The target is a histidine triad (HIT) protein from Alphaproteobacteria: MLDDEPLFGNRTCYFLTSADPVLQRGGMIIPHRHVTAPFELTEAEWSDTIALLAQAKTHLDAHMPDGYTLGWNVGRVGGQTVDHAHLHIIARFADEPLAGQGLRHHLKQPINRRPGR

The starting binder is a nanobody: EVQLVESGGGLVQPGGSLRLSCAASGFKNFNSMMSWVRQAPGKGLEWVATIFRDGNNKYYVDSVKGRFTISRDNAKKSLYLQMNSLRAEDTAVYYCAREKFTFDSDSHAVFEEHRGQGTLVTVSS

Predicted structure:
């Protein structure tokens, strides 16, 4: 296990690159302040998040992705596994077997239908 | 095992100064982002300042900006917080912290946090 170092940051937030065996290009924007959910971010933190998104896109563009998926998971039921708010930025490529499938693909599978609804 | 030990707290009058130190051990290398956080009596944890590996990128909560300076000495595996113009609302237990987001072998996001036992700063009651 190696230490990760933020690639860049600004007054209220920082950007970490992230890697996983399937989603090999991406990162996270994380506020310095310890907040659990994006609903608790200040106006300054939202503004800084927007600025870092532009920087993160420029950085990730070096891999020539064909698109991006951006998202917050909020709360355990929403898929949040870490109680510190983080915005995912995922580079997407046309040769992915699931190219064209976004955030809703996973969530709208028939098996995920609420009982009796 | 990662260990962080804070020192330098004490009782000080408003307007006074203190310098906090944090000694790190058990790190393979001391090259991660480091932070100071604090907890005032009866309150939750508040992030105070963060410094990146190279010591040049420094960020502060608005309430301390211009009064506090975070710094590090990577050769000594040490982190510092110079606190000037102290106010009653700065009264808190101060912790140095190392926070790390990463992925485990199953691609789950993992957040690791290491904090020391803290050092108490009391600004005139």
């Amino acid at each position: 296990m190696l230490d990760d170092e933020p690639l860049f940051g600004n007054r209220t937030c920082y950007f970490l690159t992230s890697a996983d065996p399937v989603l090999q290009r991406g990162g996270m924007i994380i506020p310095h302040r310890h907040v659990t959910a994006p609903f608790e971010l200040t106006e300054a933190e939202w503004s800084d998040t927007i600025a870092l998104l532009a920087q993160a896109k420029t950085h990730l563009d070096a891999h020539m992705p064909d698109g991006y998926t951006l998202g917050w998971n909020v709360g355990r039921v929403g898929g949040q596994t870490v109680d510190h708010a983080h915005l995912h930025i995922i580079a997407r490529f046309a040769d992915e077997p699931l190219a064209g499938q976004g955030l809703r693909h996973h969530l709208k599978q028939p098996i995920n239908r609420r009982p009796g609804r | 095992e990662v260990q962080l030990v804070e020192s330098g707290g004490g009782l000080v009058q408003p307007g006074g100064s203190l310098r906090l130190s944090c000694a790190a051990s058990g790190f393979k290398n001391f090259n991660s982002m480091m932070s100071w956080v604090r907890q005032a009596p009866g309150k939750g944890l508040e992030w105070v300042a963060t410094i990146f590996r190279d010591g040049n990128n420094k960020y502060y909560v608005d309430s301390v900006k211009g009064r506090f300076t975070i710094s590090r000495d990577n050769a000594k595996k040490s982190l510092y917080l110079q606190m000037n113009s102290l106010r009653a609302e700065d009264t808190a237990v101060y912790y140095c912290a190392r926070e790390k987001f990463t992925f485990d072998s199953d691609s789950h996001a993992v957040f690791e946090e290491h904090r020391g036992q803290g050092t108490l700063v009391t600004v005139s009651s």

The site combines target strand residues, including Phe8, Tyr14 and Met28, with loops around Glu5, His32 and Val82. Numbering runs sequentially along each chain and follows no antibody scheme. All structures and binding changes here are computed, not measured. Each candidate is made from the best design so far, called the template.

What follows from Arg53→Lys in CDR2 with Phe103→Met in CDR3? Arg53 rests against target Glu5 and makes a backbone hydrogen bond to it, while Phe103 touches target Ser18.

Predicted affinity is about the same, and the template stays. Lys53 keeps the packing without the hydrogen bond, and Met103 reaches target Met28 as well as Ser18. These differences may be minor, or may cancel.

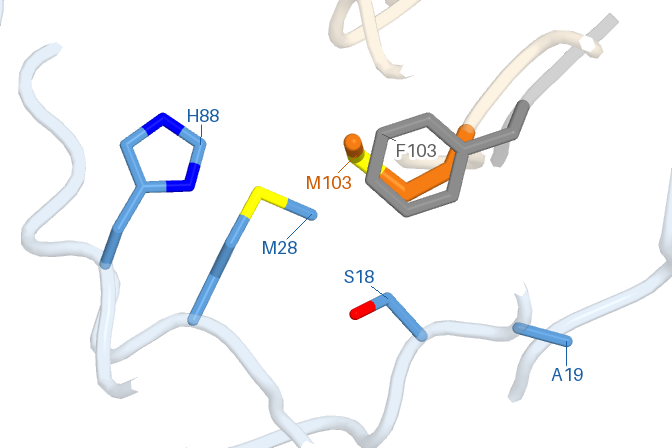
Phe103→Met near target Ser18 and Met28, with the old side chain gray, the new one orange and target residues blue. Each close-up shows one of several predicted models, with close polar atoms joined by dashes; some don't hold up in repeat predictions, and the text doesn't count them.

How does Arg53→Ser fare alongside Lys100→Leu? Arg53 lies on target Glu5, whereas Lys100 in CDR3 only grazes target Met1 and Asp4.

The pair is expected to make little difference and is dropped. Ser53 retains the backbone bond, and Leu100 settles against Asp4. That bond apparently needs no long side chain.

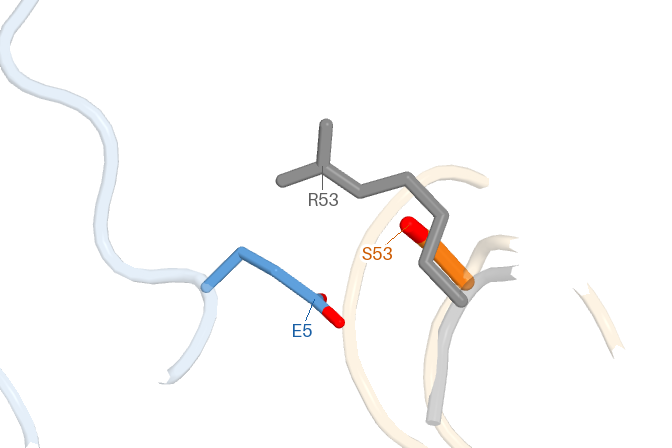
Arg53→Ser beside target Glu5.

What about Arg53→His with Tyr59→Phe? Arg53 contacts target Glu5. Tyr59, also in CDR2, lies across target Gly9, Asn10, Arg11 and His32 and hydrogen-bonds to the Gly9 backbone.

Predicted binding holds level, leaving the template in place. His53 has no stable contact, and Phe59 keeps the packing but loses the hydrogen bond. The ring at 59 probably matters more than its hydroxyl.

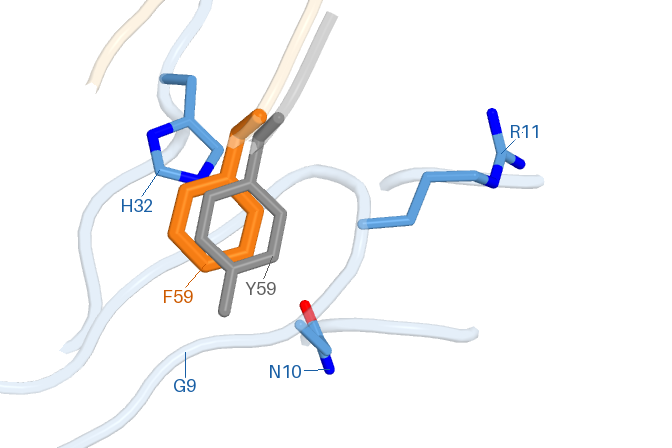
Tyr59→Phe among target Gly9, Asn10, Arg11 and His32.

Suppose CDR3 takes His108→Asp and Phe111→Arg. His108 has no settled partner, and Phe111 leans on target Val82. Which way does the prediction go?

This candidate is a better predicted binder and becomes the template. Asp108 hydrogen-bonds to target Asn73, His86, His88 and the Thr81 backbone. Arg111 stays on Val82 and bonds to target His84, although binder Glu99 loses its bond to target His34. Polar groups plausibly suit this histidine-rich patch, but neither swap can be credited alone.

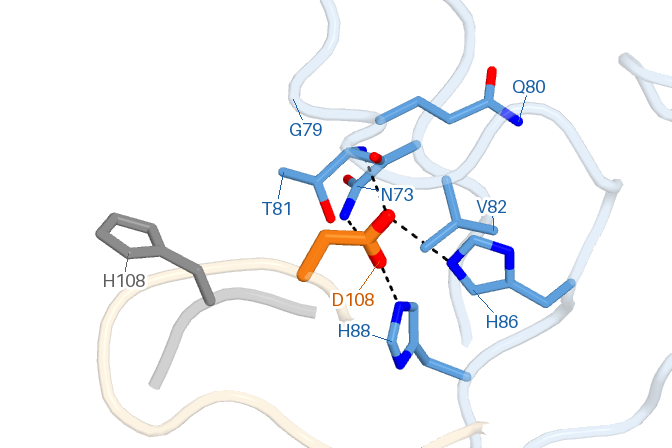
His108→Asp near target Asn73, Thr81, His86 and His88, with the old binder overlaid on the new pose.

What do Met33→Leu and Asp108→Leu do together? Met33 in CDR1 sits on target Pro6 and Tyr14 with a backbone bond to Glu5, and Asp108 holds the polar network just described.

They are expected to reduce affinity sharply and are discarded. No reliable bound arrangement emerges, so new contacts cannot be assigned. Leucine may be too nonpolar at 108, or its branched shape may fit poorly at 33.

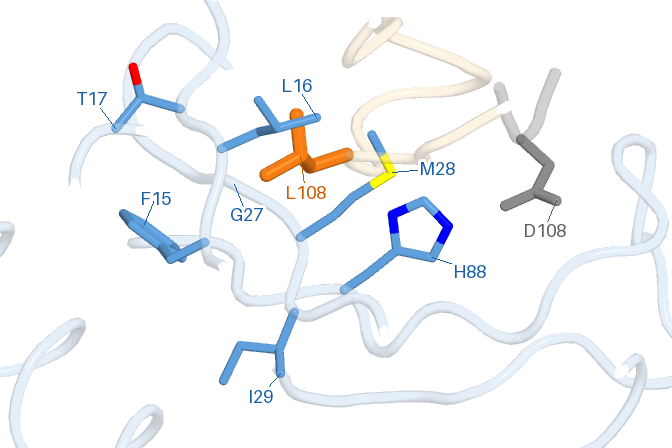
Asp108→Leu overlaid on the earlier pose, near target Leu16, Met28 and His88.

Where do Ser32→Arg in CDR1 and Phe52→Trp in CDR2 lead? Ser32 scarcely reaches target Glu5, and Phe52 covers target Pro6 and Phe8.

The swaps are expected to enhance affinity, and both carry forward. Arg32 forms a salt bridge with target Asp4, while Trp52 extends its packing to target Gly9. A positive charge beside the acidic loop, a broader ring, or both could account for the gain.

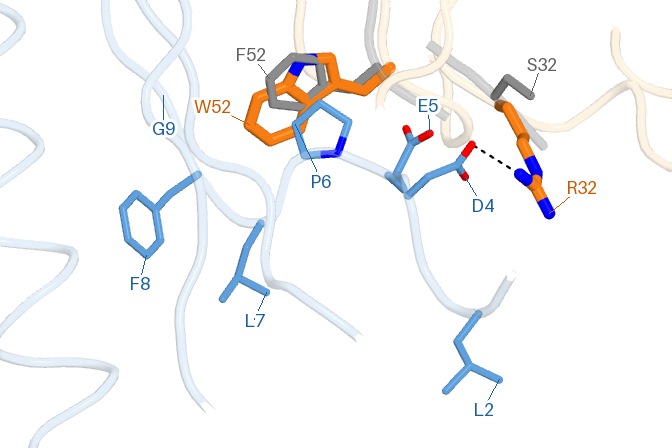
Phe52→Trp and Ser32→Arg along target Asp4, Glu5, Pro6, Phe8 and Gly9.

How does the template respond to Arg53→Glu with Phe103→Leu? Here Arg53 contacts target Glu5 and forms a salt bridge with Asp3. Phe103 touches target Ser18, Gly27, Met28 and His88.

The result is a poorer predicted binder and is set aside. Glu53 puts negative charge near Glu5, and Leu103 keeps only Ser18 and Met28. Repulsion and reduced packing may each contribute, despite a new salt bridge from binder Arg32 to Glu5.

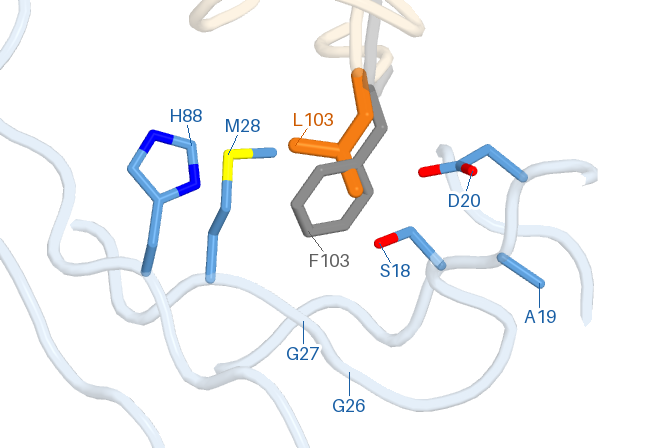
Phe103→Leu near target Ser18, Gly27, Met28 and His88.

And Phe103→Tyr alone, which adds a hydroxyl to the ring lying against those same target residues?

Little change in affinity is predicted, so phenylalanine remains. Tyr103 gains a hydrogen bond to the target Gly27 backbone but no longer touches His88, perhaps an even trade.

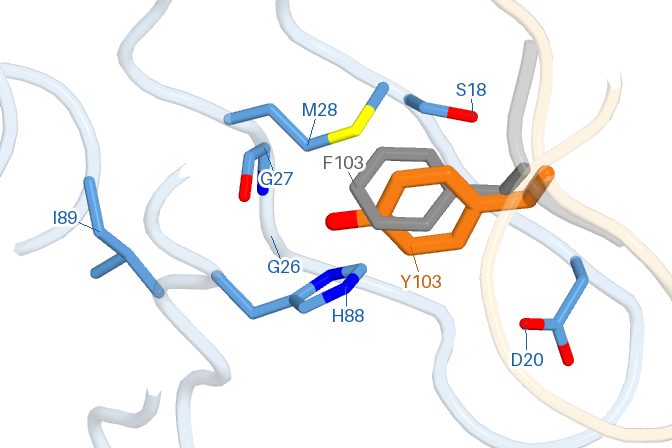
Phe103→Tyr beside target Ser18, Gly27, Met28 and His88.

What happens with Trp52→Glu, where the tryptophan lies over target Pro6, Phe8 and Gly9?

This swap is expected to hurt badly, and the template keeps Trp52. The candidate has no dependable modelled pose. Glutamate probably fails to replace the ring's flat packing surface, and it brings negative charge toward an already acidic stretch.

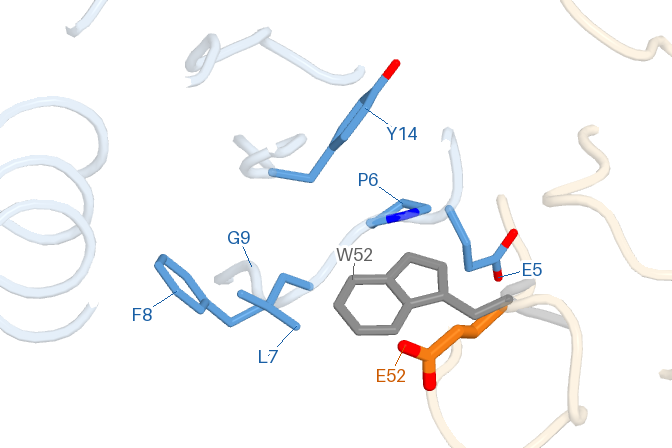
Trp52→Glu overlaid on the earlier pose, near target Pro6, Phe8 and Gly9.

Ala109 in CDR3 touches target His86 and makes a backbone hydrogen bond to target Thr81. What does Ala109→Met do?

It is expected to help, and Met109 joins the template. Both contacts survive, and the longer side chain also reaches target Leu2, Met28 and Val82. It likely fills nonpolar space that alanine leaves open, outweighing some packing lost by binder Phe101 and Phe103.

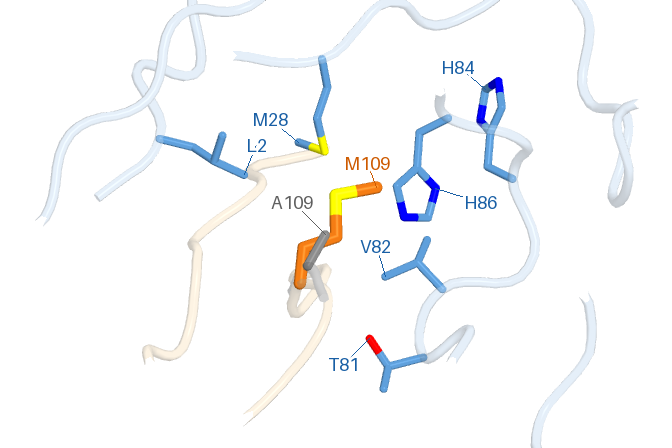
Ala109→Met among target Leu2, Met28, Thr81, Val82 and His86.

How does Met109→Gln compare, putting an amide of similar length where methionine meets target Leu2, Met28, Val82 and His86?

Glutamine makes a poorer predicted binder, so methionine stays. Gln109 merely brushes target Thr81, and neighbouring binder Asp108 loses its bonds to Thr81 and His86. Length alone seems insufficient, and the spot appears to prefer a nonpolar side chain.

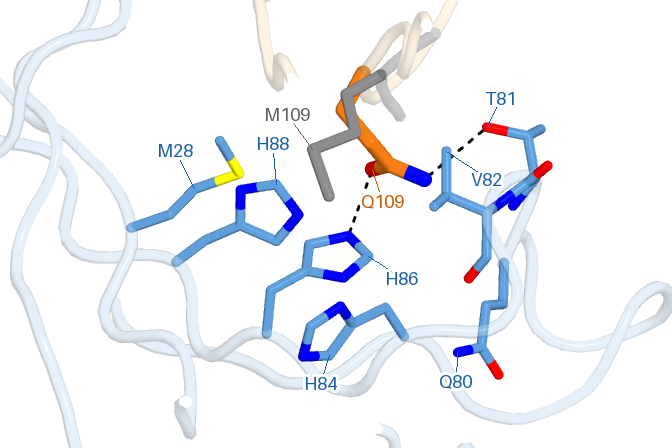
Met109→Gln near target Met28, Thr81, Val82 and His86.

What comes of Arg53→Ile with Tyr59→Thr? Arg53 still holds target Glu5, and Tyr59 rests on target Asn10, Arg11 and His32.

The pair is expected to reduce affinity greatly and is not kept. Its pose is too uncertain to read contacts from. Since phenylalanine is tolerated at 59, losing the ring is a plausible cause, though isoleucine beside the acidic loop may also be costly.

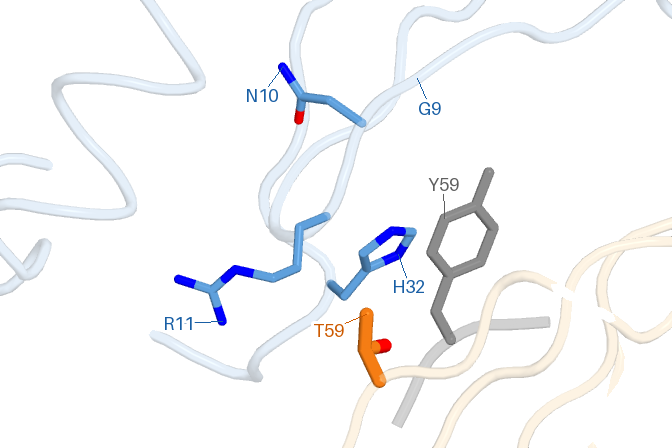
Tyr59→Thr beside target Gly9, Asn10, Arg11 and His32.

Consider Trp52→Tyr with Asp108→His. Trp52 covers target Pro6, Phe8 and Gly9, and Asp108 hydrogen-bonds to target Thr81, His86 and His88. What is the net effect?

Together they are expected to enhance affinity, giving a new template. Tyr52 keeps Pro6 and Gly9 and hydrogen-bonds to target His32, which binder Thr50 now also touches. His108, the starting residue restored, simply lies against Thr81. The tyrosine's bond may drive the gain, but the swaps are not separated. Either way, the aspartate network appears dispensable here.

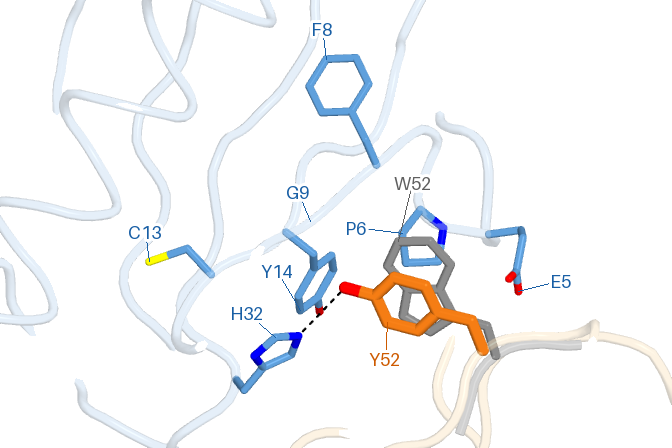
Trp52→Tyr near target Pro6, Phe8, Gly9 and His32.

Do Met33→Arg and Met109→Val shift the prediction? Met33 sits on target Pro6 and Tyr14, and Met109 on target Met28, Val82 and His86.

Expected affinity is essentially unchanged, and neither is adopted. Both new residues preserve that packing and their backbone bonds, and Arg33 adds a hydrogen bond to the target Asp4 backbone. Valine seems to supply enough nonpolar surface at 109, at least in this pairing.

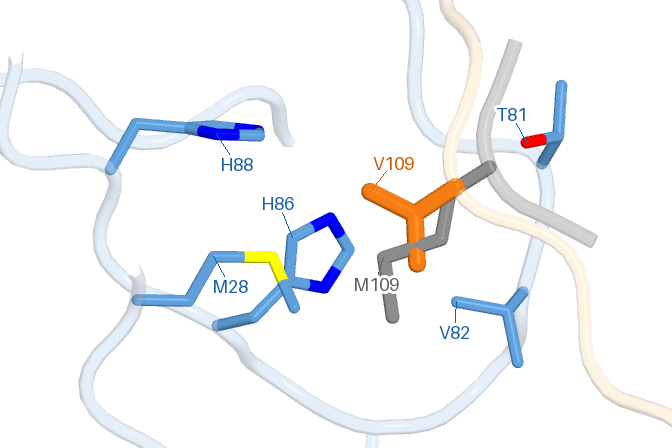
Met109→Val among target Met28, Thr81, Val82 and His86.

What is the effect of Arg53→Phe with Phe103→Trp? Arg53 lies along target Glu5, and Phe103 now meets target Leu2, Met28 and His88.

This is a much poorer predicted binder, and the template stands. Phe53 keeps only the backbone bond, Trp103 touches only Leu2, and binder Phe101 loses target Ile30 and Val82. Tryptophan may be too bulky and displace CDR3, although a nonpolar residue at 53 could share the blame.

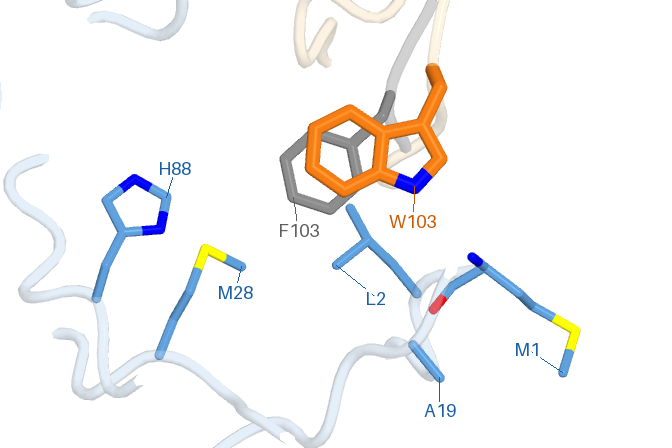
Phe103→Trp near target Leu2, Met28 and His88.

What of Thr102→Gly, at a CDR3 position that only skims target Leu2?

It is expected neither to help nor to hurt, so threonine is retained. Gly102 likewise hardly meets Leu2, suggesting that this side chain adds little to the interface.

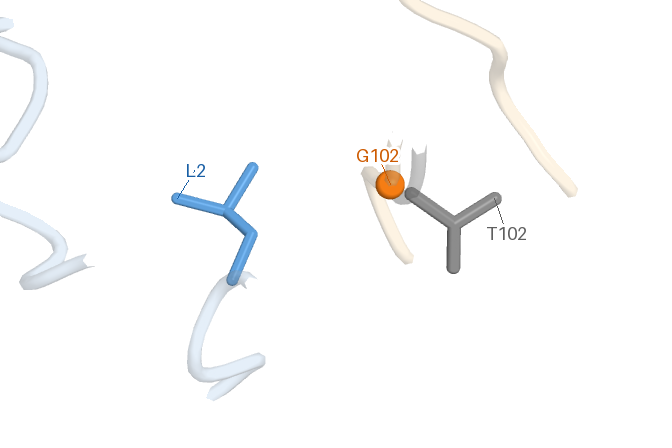
Thr102→Gly beside target Leu2.

The best design overall is the template produced by Trp52→Tyr with Asp108→His: EVQLVESGGGLVQPGGSLRLSCAASGFKNFNRMMSWVRQAPGKGLEWVATIYRDGNNKYYVDSVKGRFTISRDNAKKSLYLQMNSLRAEDTAVYYCAREKFTFDSDSHMVREEHRGQGTLVTVSS

It differs from the start by Ser32→Arg, Phe52→Tyr, Ala109→Met and Phe111→Arg. It is a far better predicted binder, with a confidently modelled interface.

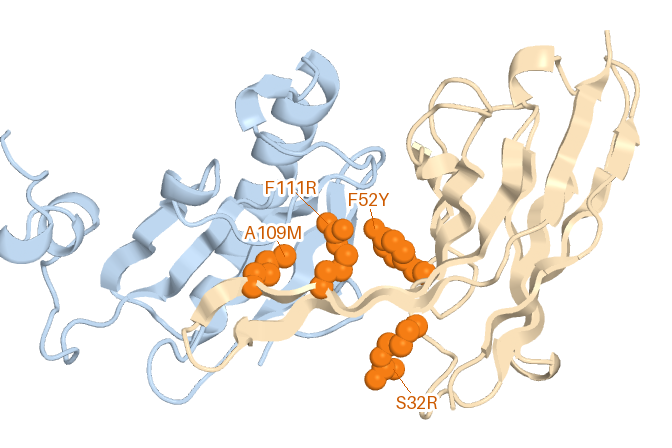
The final complex, with the target pale blue, the binder pale orange and side chains that differ from the start as orange spheres.

Against this target, the predictions favor an aromatic ring at binder position 52, over target Pro6 and Gly9, and a nonpolar side chain larger than alanine at binder 109, against target Met28, Val82 and His86. Single swaps support both preferences. Paired swaps suggest, less firmly, tyrosine as the ring at 52, arginine at 32 facing target Asp4, arginine at 111 beside target Val82, and a ring at 59. Phenylalanine or tyrosine suits binder 103, and either histidine or aspartate is workable at 108. Binder Met33, Trp47 and Phe101 supply further packing, and Asp62 pairs with target Arg11.

The predictions disfavor glutamate at binder 52 and glutamine at 109. Acidic or hydrophobic residues at 53, threonine at 59, leucine at 33 or 108, and leucine or tryptophan at 103 also warrant caution, although each appears only alongside another swap.